The target is a PIN domain-containing protein from Streptomyces.

Target sequence: MIGGYVLDAGAIRQLVQGRPAMVARVVVSVERIQILLVPTTALAAGLVGGDISPRRRGQADDALAAPVFDFHDLDRPTAPAVLELATMAGVDLATAHAAHLALRRPGRPVLTAHPAEPHKVHPGIETVELP

Starting nanobody (VHH), numbered sequentially along the chain: DVQLVESGGGSVQAGGSLRLSCAASGRTGSINYMAWFRQAPGKEREFVVAINLEDGDTSYADSVKGRFTISVDNAKDTVYLQMNSLKPEDTAVYYCAAIFLFSEDTIFYSYWGLGTQVTVSS

The predicted pose of the binder on its target:
């Protein structure tokens, strides 16, 4: 069975910070070939405001090049739907983008430190909580 | 190349304690993280705890916070998991993992022990 996760901005931030739980999650996903879907809005949001040493930023960039990461852009056809979800649910754009991907992929939970946020979009969205 | 040998598993009644050890050998100086995972029958392998060996930053799964403690003996290249207040849902095979970042052939590389059984009876 091929499984995987949708990453939100917090998951990306934890990866960039080298948080042990997130690093361990990526390691398991690589070994089990569990694809990690990355909304590019979550990538951008996860990188914002971090004063990260050049070394740690380089490590994060190298990590994100791994084939386990599958990047999904907020392209022109998708942007209106994601904006609508963000507006109606009162969540940020990155959260709405992650929820949009998860809603279209049953059985793919959102990996998040804040499960309440994707649940504002839809209570049926599966989540896996980062510590 | 790194080898990991777990020990300390066994059977205990609920509320009891066990201390797991994971002895690392080989090219241990490049290990970036050490972690414990567990797997109960019919379930996915689940994260328990990991520690960044460079700065000591530690993440625990919510289900074990306050009950489990990871520690490292750098002189012996050994990682410990102190498990207190054990519950039947802690029953699993416990695996130690050594995690390397940024190897020449892969971005993430890891070695795993063979695991040690922990059984907690009610």
């Amino acid at each position: 069975m091929i499984g995987g996760y949708v990453l939100d901005a917090g998951a990306i931030r934890q990866l960039v910070q080298g948080r042990p739980a997130m690093v361990a999650r990526v390691v398991v996903s690589v070994e089990r070939i569990q694809i990690l879907l990355v909304p590019t809005t979550a990538l951008a949001a996860g990188l914002v405001g971090g004063d990260i040493s050049p070394r740690r930023r380089g490590q994060a960039d190298d990590a994100l090049a791994a084939p386990v990461f599958d990047f999904h852009d907020l392209d022109r056809p998708t942007a209106p739907a994601v904006l609508e979800l963000a507006t109606m649910a009162g969540v940020d754009l990155a959260t709405a983008h992650a929820a949009h991907l998860a809603l279209r992929r049953p059985g793919r939970p959102v990996l998040t430190a804040h499960p309440a946020e994707p649940h504002k979009v839809h209570p049926g969205i599966e989540t896996v909580e980062l510590p | 190349d790194v080898q990991l040998v777990e020990s300390g598993g066994g059977s205990v009644q609920a509320g009891g304690s066990l201390r797991l050890s994971c002895a690392a050998s080989g090219r241990t100086g490049s290990i970036n993280y050490m972690a414990w995972f567990r797997q109960a029958p019919g379930k996915e392998r689940e994260f328990v705890v990991a520690i960044n060996l460079e700065d000591g930053d530690t993440s625990y799964a919510d289900s074990v916070k306050g009950r489990f403690t990871i520690s490292v003996d750098n002189a012996k290249d050994t990682v410990y998991l102190q498990m207190n207040s054990l519950k039947p849902e802690d029953t699993a095979v416990y695996y130690c993992a050594a995690i390397f970042l940024f190897s020449e052939d892969t971005i993430f590389y890891s070695y795993w022990g063979l695991g040690t059984q922990v059984t907690v009876s009610s």

All structures and outcomes here are computer predictions, with nothing measured at the bench.

## Candidate 1: Y33I

The CDR1 swap Y33I ranks far lower than the starting design, which remains the baseline. Binder Y33 hydrogen-bonds to the backbone of target G18 and rests against G18, P20 and V23. Isoleucine lacks both ring and hydroxyl, a plausible cause, but the variant cannot be placed reliably.

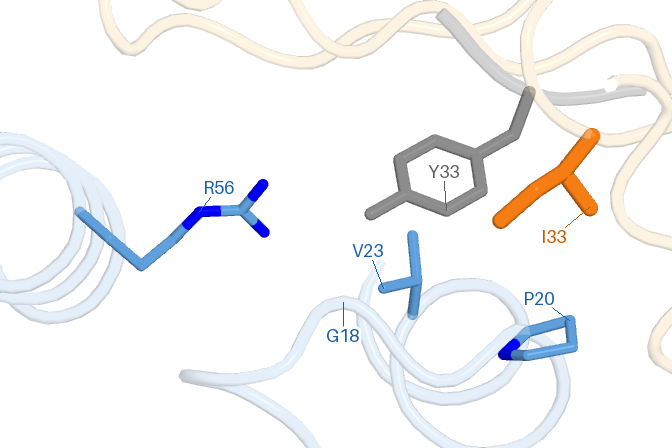
Y33I, with the old side chain in gray, the new in orange, and target G18, P20, V23 and R56 in blue. In every panel, a dashed line is a polar contact in that particular model; the text goes by what most predictions agree on, which may be fewer bonds.

## Candidate 2: S59F

S59F, in CDR2, falls far below the baseline. Serine hydrogen-bonds to target R19 and the A21 backbone. Phenylalanine still touches target P20 and A21 and reaches P131, but forms neither bond, while binder F47 and A50 each lose some packing. New polar contacts from binder N52 and E54 apparently cannot compensate.

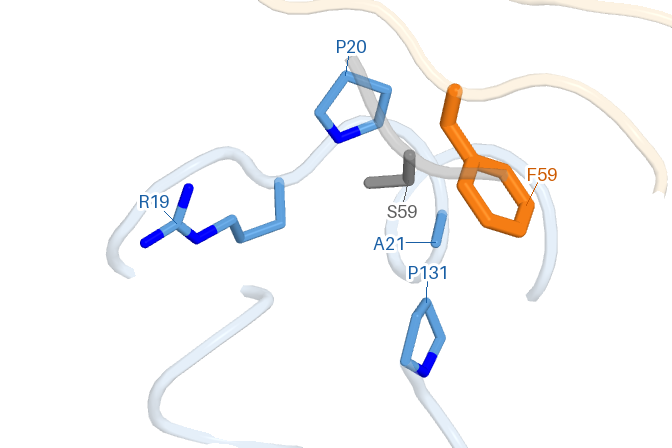
S59F beside target R19, P20, A21 and P131.

## Candidate 3: N52D/F102N

N52D/F102N ranks level with the baseline and is not kept. In CDR2, D52 turns a marginal contact into a salt bridge with target R56. In CDR3, N102 gives up the ring's contacts with target Q59 and D62, though binder L101 picks up Q59. Gain and loss may cancel, or both may be minor.

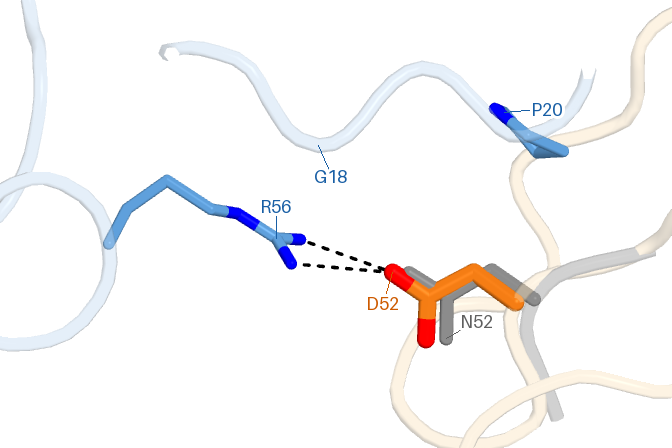
N52D near target G18, P20 and R56.

## Candidate 4: S103T/S110G

The CDR3 pair S103T/S110G ranks higher and becomes the baseline. Binder position 103 has no lasting target contact before or after, and 110 only grazes target V27. Binder I107 loses its contact with target D62. The contacts do not explain the gain.

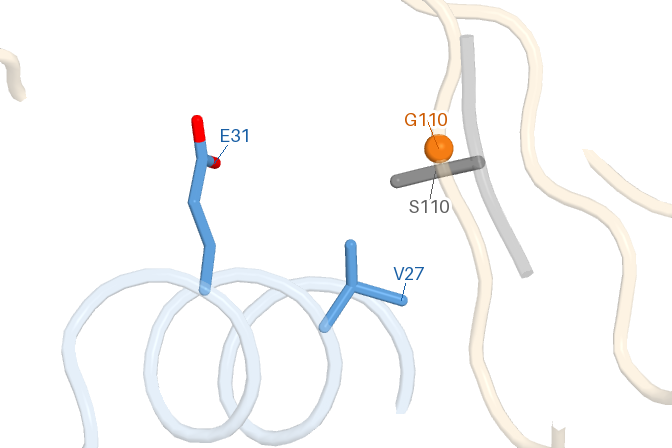
S110G with target V27 and E31.

## Candidate 5: T103Y/D105L

With T103Y/D105L the design ranks higher, and both swaps carry forward. Y103 lies against target Q59 and A63, where threonine made no stable contact; position 105 stays unengaged. Nearby contacts shift: binder T106 meets target A65 and A66, and binder F108 trades target V23 for A66. Binder F102 and I107 release target D62 and A66, respectively. The tyrosine's longer reach toward this helix may help, but neither swap is tested alone.

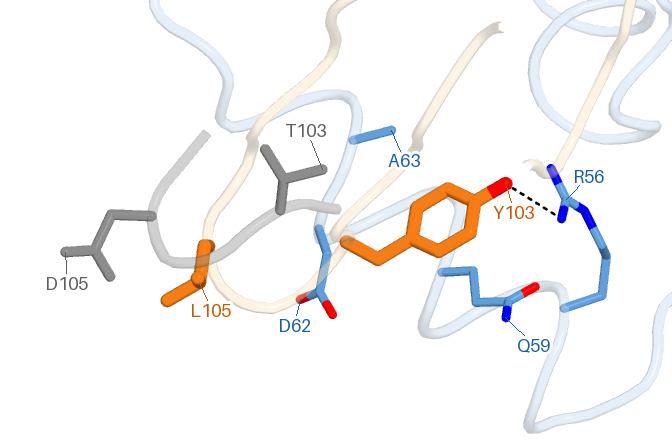
T103Y/D105L with target R56, Q59, D62 and A63, the old binder overlaid on the new pose.

## Candidate 6: Y33V/Y103Q

Y33V/Y103Q ranks far lower and is dropped. Valine still touches target P20 and V23 but cannot hydrogen-bond to the G18 backbone, which binder N52 now does. Q103 loses the ring's contacts with target Q59 and A63. Either missing tyrosine could contribute.

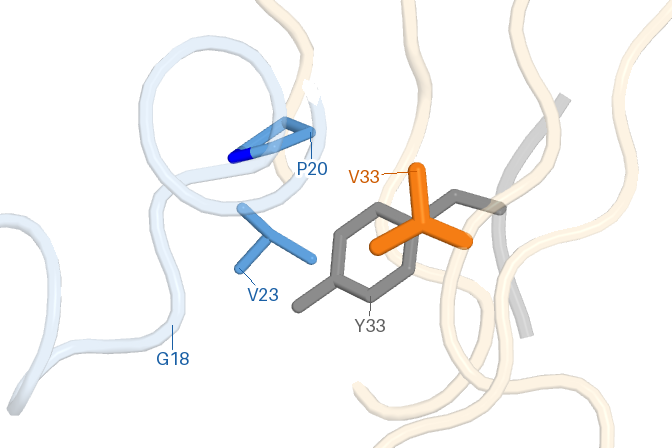
Y33V against target G18, P20 and V23.

## Candidate 7: Y33G/E54L

Y33G/E54L lands far below the baseline. Glycine removes the side chain that covers target P20 and V23 and bonds to G18. Leucine removes the CDR2 charge that pairs with target R55. These losses are likely causes, although the new complex is too uncertain to interpret.

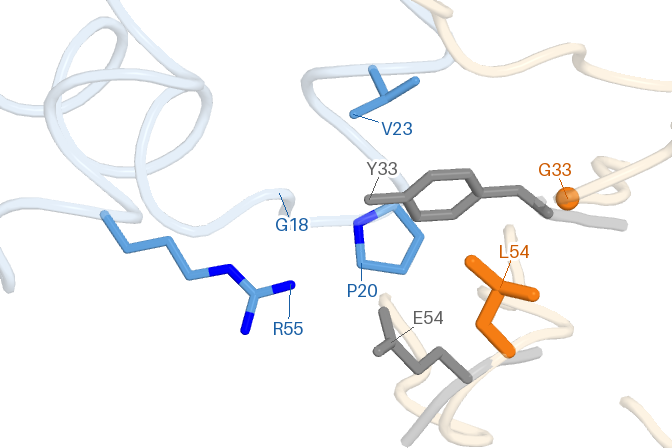
Y33G/E54L with target G18, P20, V23 and R55.

## Candidate 8: I99Q

On its own, I99Q in CDR3 ranks far lower. Isoleucine sits on target A24 and V27, a nonpolar helix face. Glutamine would bring an amide to side chains that offer it no hydrogen bonds, a probable cost, though no dependable pose emerges.

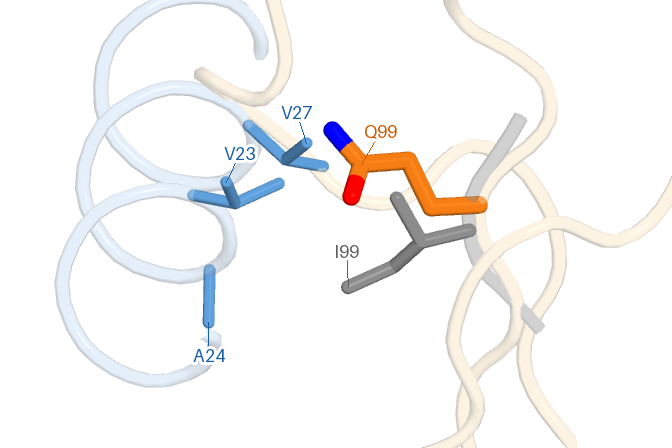
I99Q overlaid on the earlier design's pose, with target V23, A24 and V27.

## Candidate 9: Y103T/F108I

Y103T/F108I ranks lower, so the baseline stands. T103 loses the tyrosine's contacts with target Q59 and A63. Binder F108 spans target V26, A63 and A66, whereas I108 touches only V26 and V27. Isoleucine stays hydrophobic but seems too short to bridge the two helices; its share of the decline is unresolved.

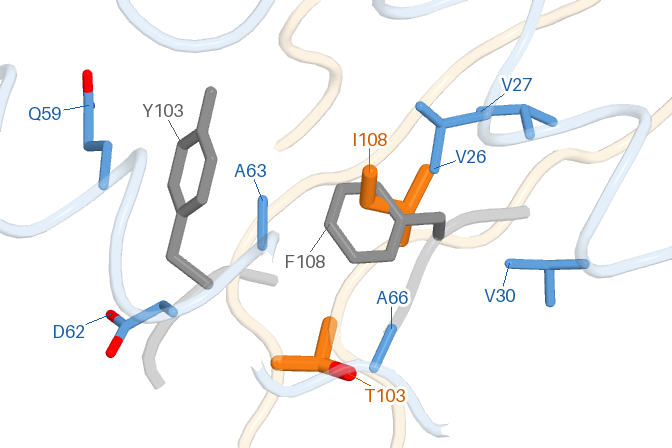
Y103T/F108I among target V26, V27, V30, Q59, D62, A63 and A66.

## Candidate 10: T106A

The CDR3 swap T106A ranks higher and sets a new baseline. Alanine keeps threonine's contacts with target A65 and A66. Binder F108 now also reaches target L15, while binder Y103 slips off target A63. A small nonpolar side chain may fit the two alanines better and let the neighboring F108 ring settle.

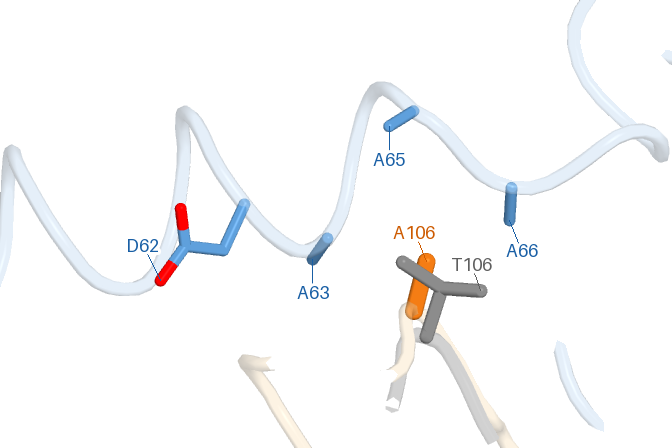
T106A beside target D62, A63, A65 and A66.

## Candidate 11: F108T

F108T drops far down the ranking. Phenylalanine fills a hydrophobic patch formed by target L15, V26, V27, A63 and A66; threonine retains only V27. Binder A106 also loses target A66. This lone swap suggests that the patch needs a large nonpolar side chain.

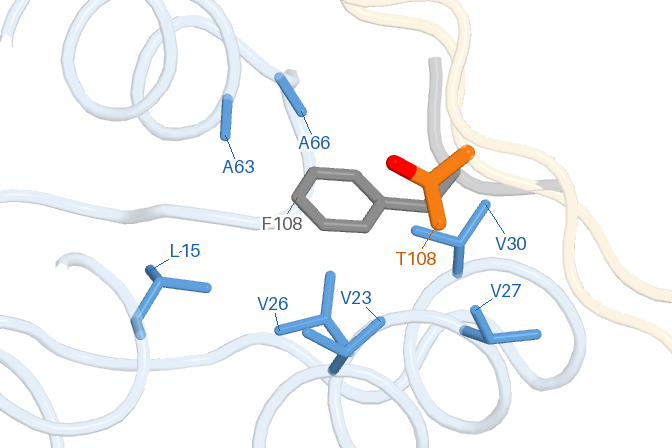
F108T amid target L15, V23, V26, V27, V30, A63 and A66.

## Candidate 12: A50V/D55Y

The CDR2 pair A50V/D55Y ranks far lower. In the baseline, binder A50 rests on target P20 and binder D55 only brushes target R56. Added bulk or the lost charge could be responsible, but without a trustworthy pose the cause stays open.

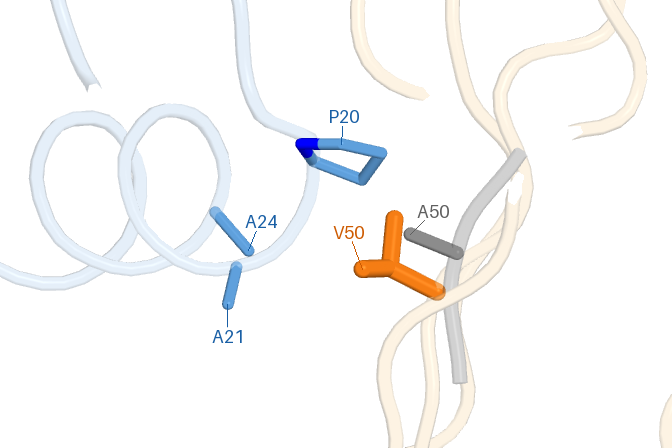
A50V with target P20, A21 and A24.

## Candidate 13: A106I/F108N

A106I/F108N comes out far below the baseline. I106 loses alanine's contacts with target A65 and A66, and N108 leaves the whole hydrophobic patch. Binder Y103 yields target Q59 to binder L101. A polar residue at 108 likely hurts, as F108T suggests, and bulk at 106 may add to it.

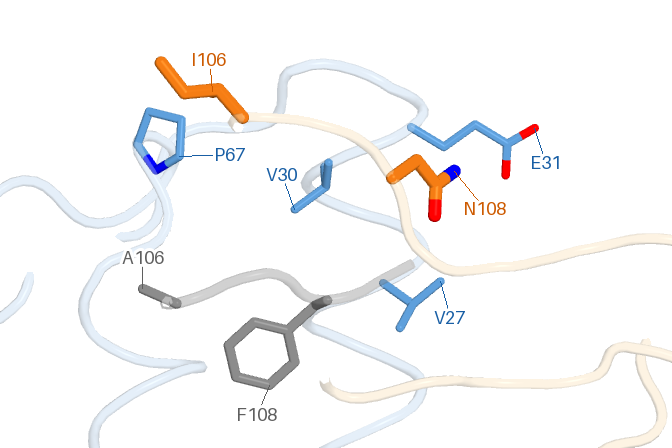
A106I/F108N with target V27, V30, E31 and P67, the old binder overlaid on the new pose.

## Candidate 14: Y33H/Y103Q

For Y33H/Y103Q, the rank is far lower. Histidine preserves the hydrogen bond to target G18 and the contacts with P20 and V23, but no longer packs against G18. Q103 loses target Q59. Keeping that bond is not enough to rescue this pair, so the full tyrosine probably matters at one or both positions.

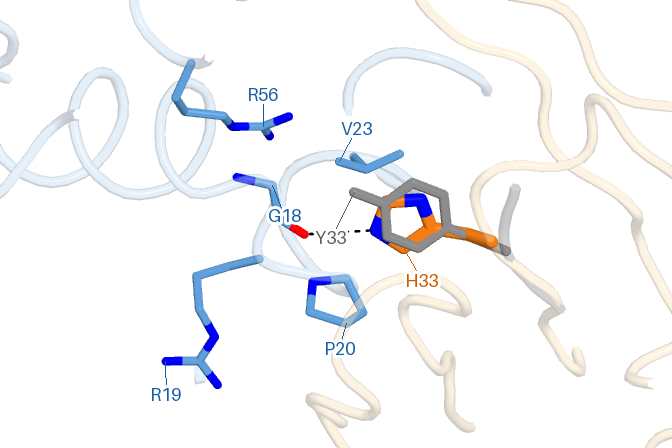
Y33H near target G18, R19, P20, V23 and R56.

## Candidate 15: A50V/I51T

A50V/I51T ranks lower and is set aside. V50 still touches target P20, and binder position 51 remains peripheral. However, framework residues F37 and F47 both lose target A24, and binder T58 loses its backbone hydrogen bond to target R19. Valine may wedge the surfaces apart, consistent with candidate 12, though I51T could also disturb the nanobody's own packing.

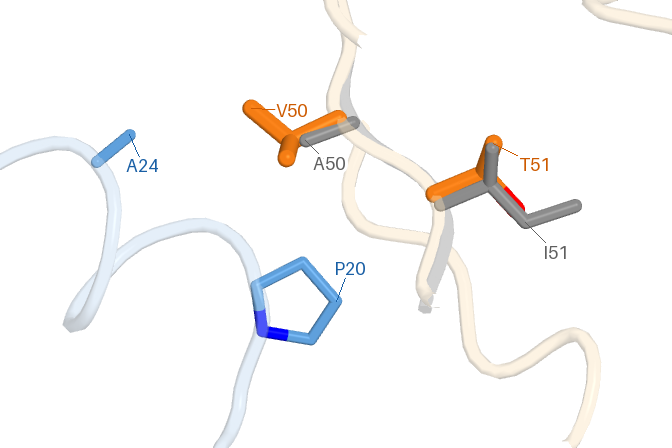
A50V/I51T with target P20 and A24.

## Candidate 16: T58D

T58D, in CDR2, leaves the rank essentially unchanged and is not adopted. The backbone hydrogen bond to target R19 gives way to glancing contact with R19 and P20, and binder D57 stops packing against R19. These particular contacts appear dispensable.

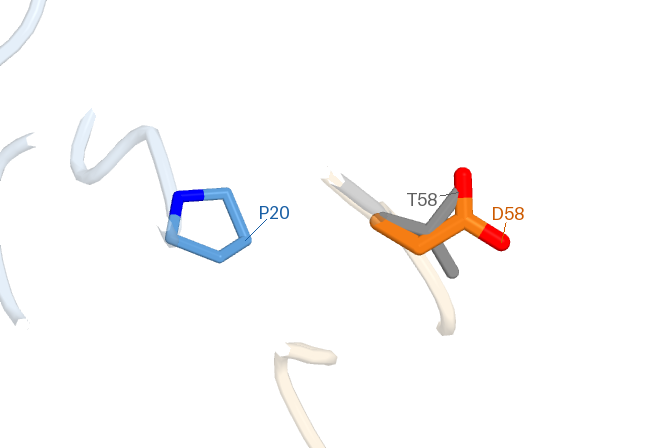
T58D next to target P20.

## Final design

Candidate 10 is the best overall and ranks far higher than the start. It carries S103Y/D105L/T106A/S110G, all in CDR3, and its interface is predicted with confidence.

Final sequence: DVQLVESGGGSVQAGGSLRLSCAASGRTGSINYMAWFRQAPGKEREFVVAINLEDGDTSYADSVKGRFTISVDNAKDTVYLQMNSLKPEDTAVYYCAAIFLFYELAIFYGYWGLGTQVTVSS

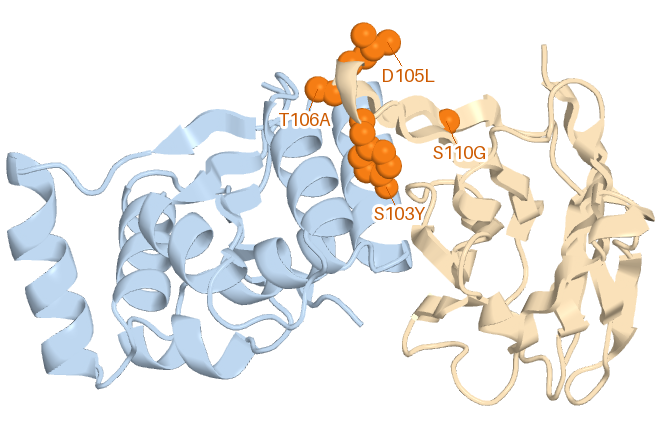
The final complex, with the target pale blue, the binder pale orange and side chains that differ from the start as orange spheres.

## What this target wants

The predictions favor nonpolar coverage of the target's helices. The clearest evidence is for a large hydrophobic ring at binder 108, spanning target L15, V26, V27, A63 and A66, and an aliphatic residue at binder 99, over target A24 and V27. Polar replacements at either rank far lower. Alanine is preferred to threonine at binder 106, facing target A65 and A66. Binder Y103 against target Q59 looks useful, although it is only ever changed alongside another residue.

Around target G18 to V23, the predictions favor tyrosine at binder 33 and a small hydrogen-bonding serine at 59, probably with alanine at 50. They argue against shrinking 33 or enlarging 59 and, less certainly, 50.

The modelled interface also uses framework F37, F47 and W112 along the target helix from A21 to E31. Binder E44, E54 and D57 pair with target R32, R55 and R19, respectively. These aromatic and acidic residues are reasonable to keep, though no swap isolates their contribution to predicted binding.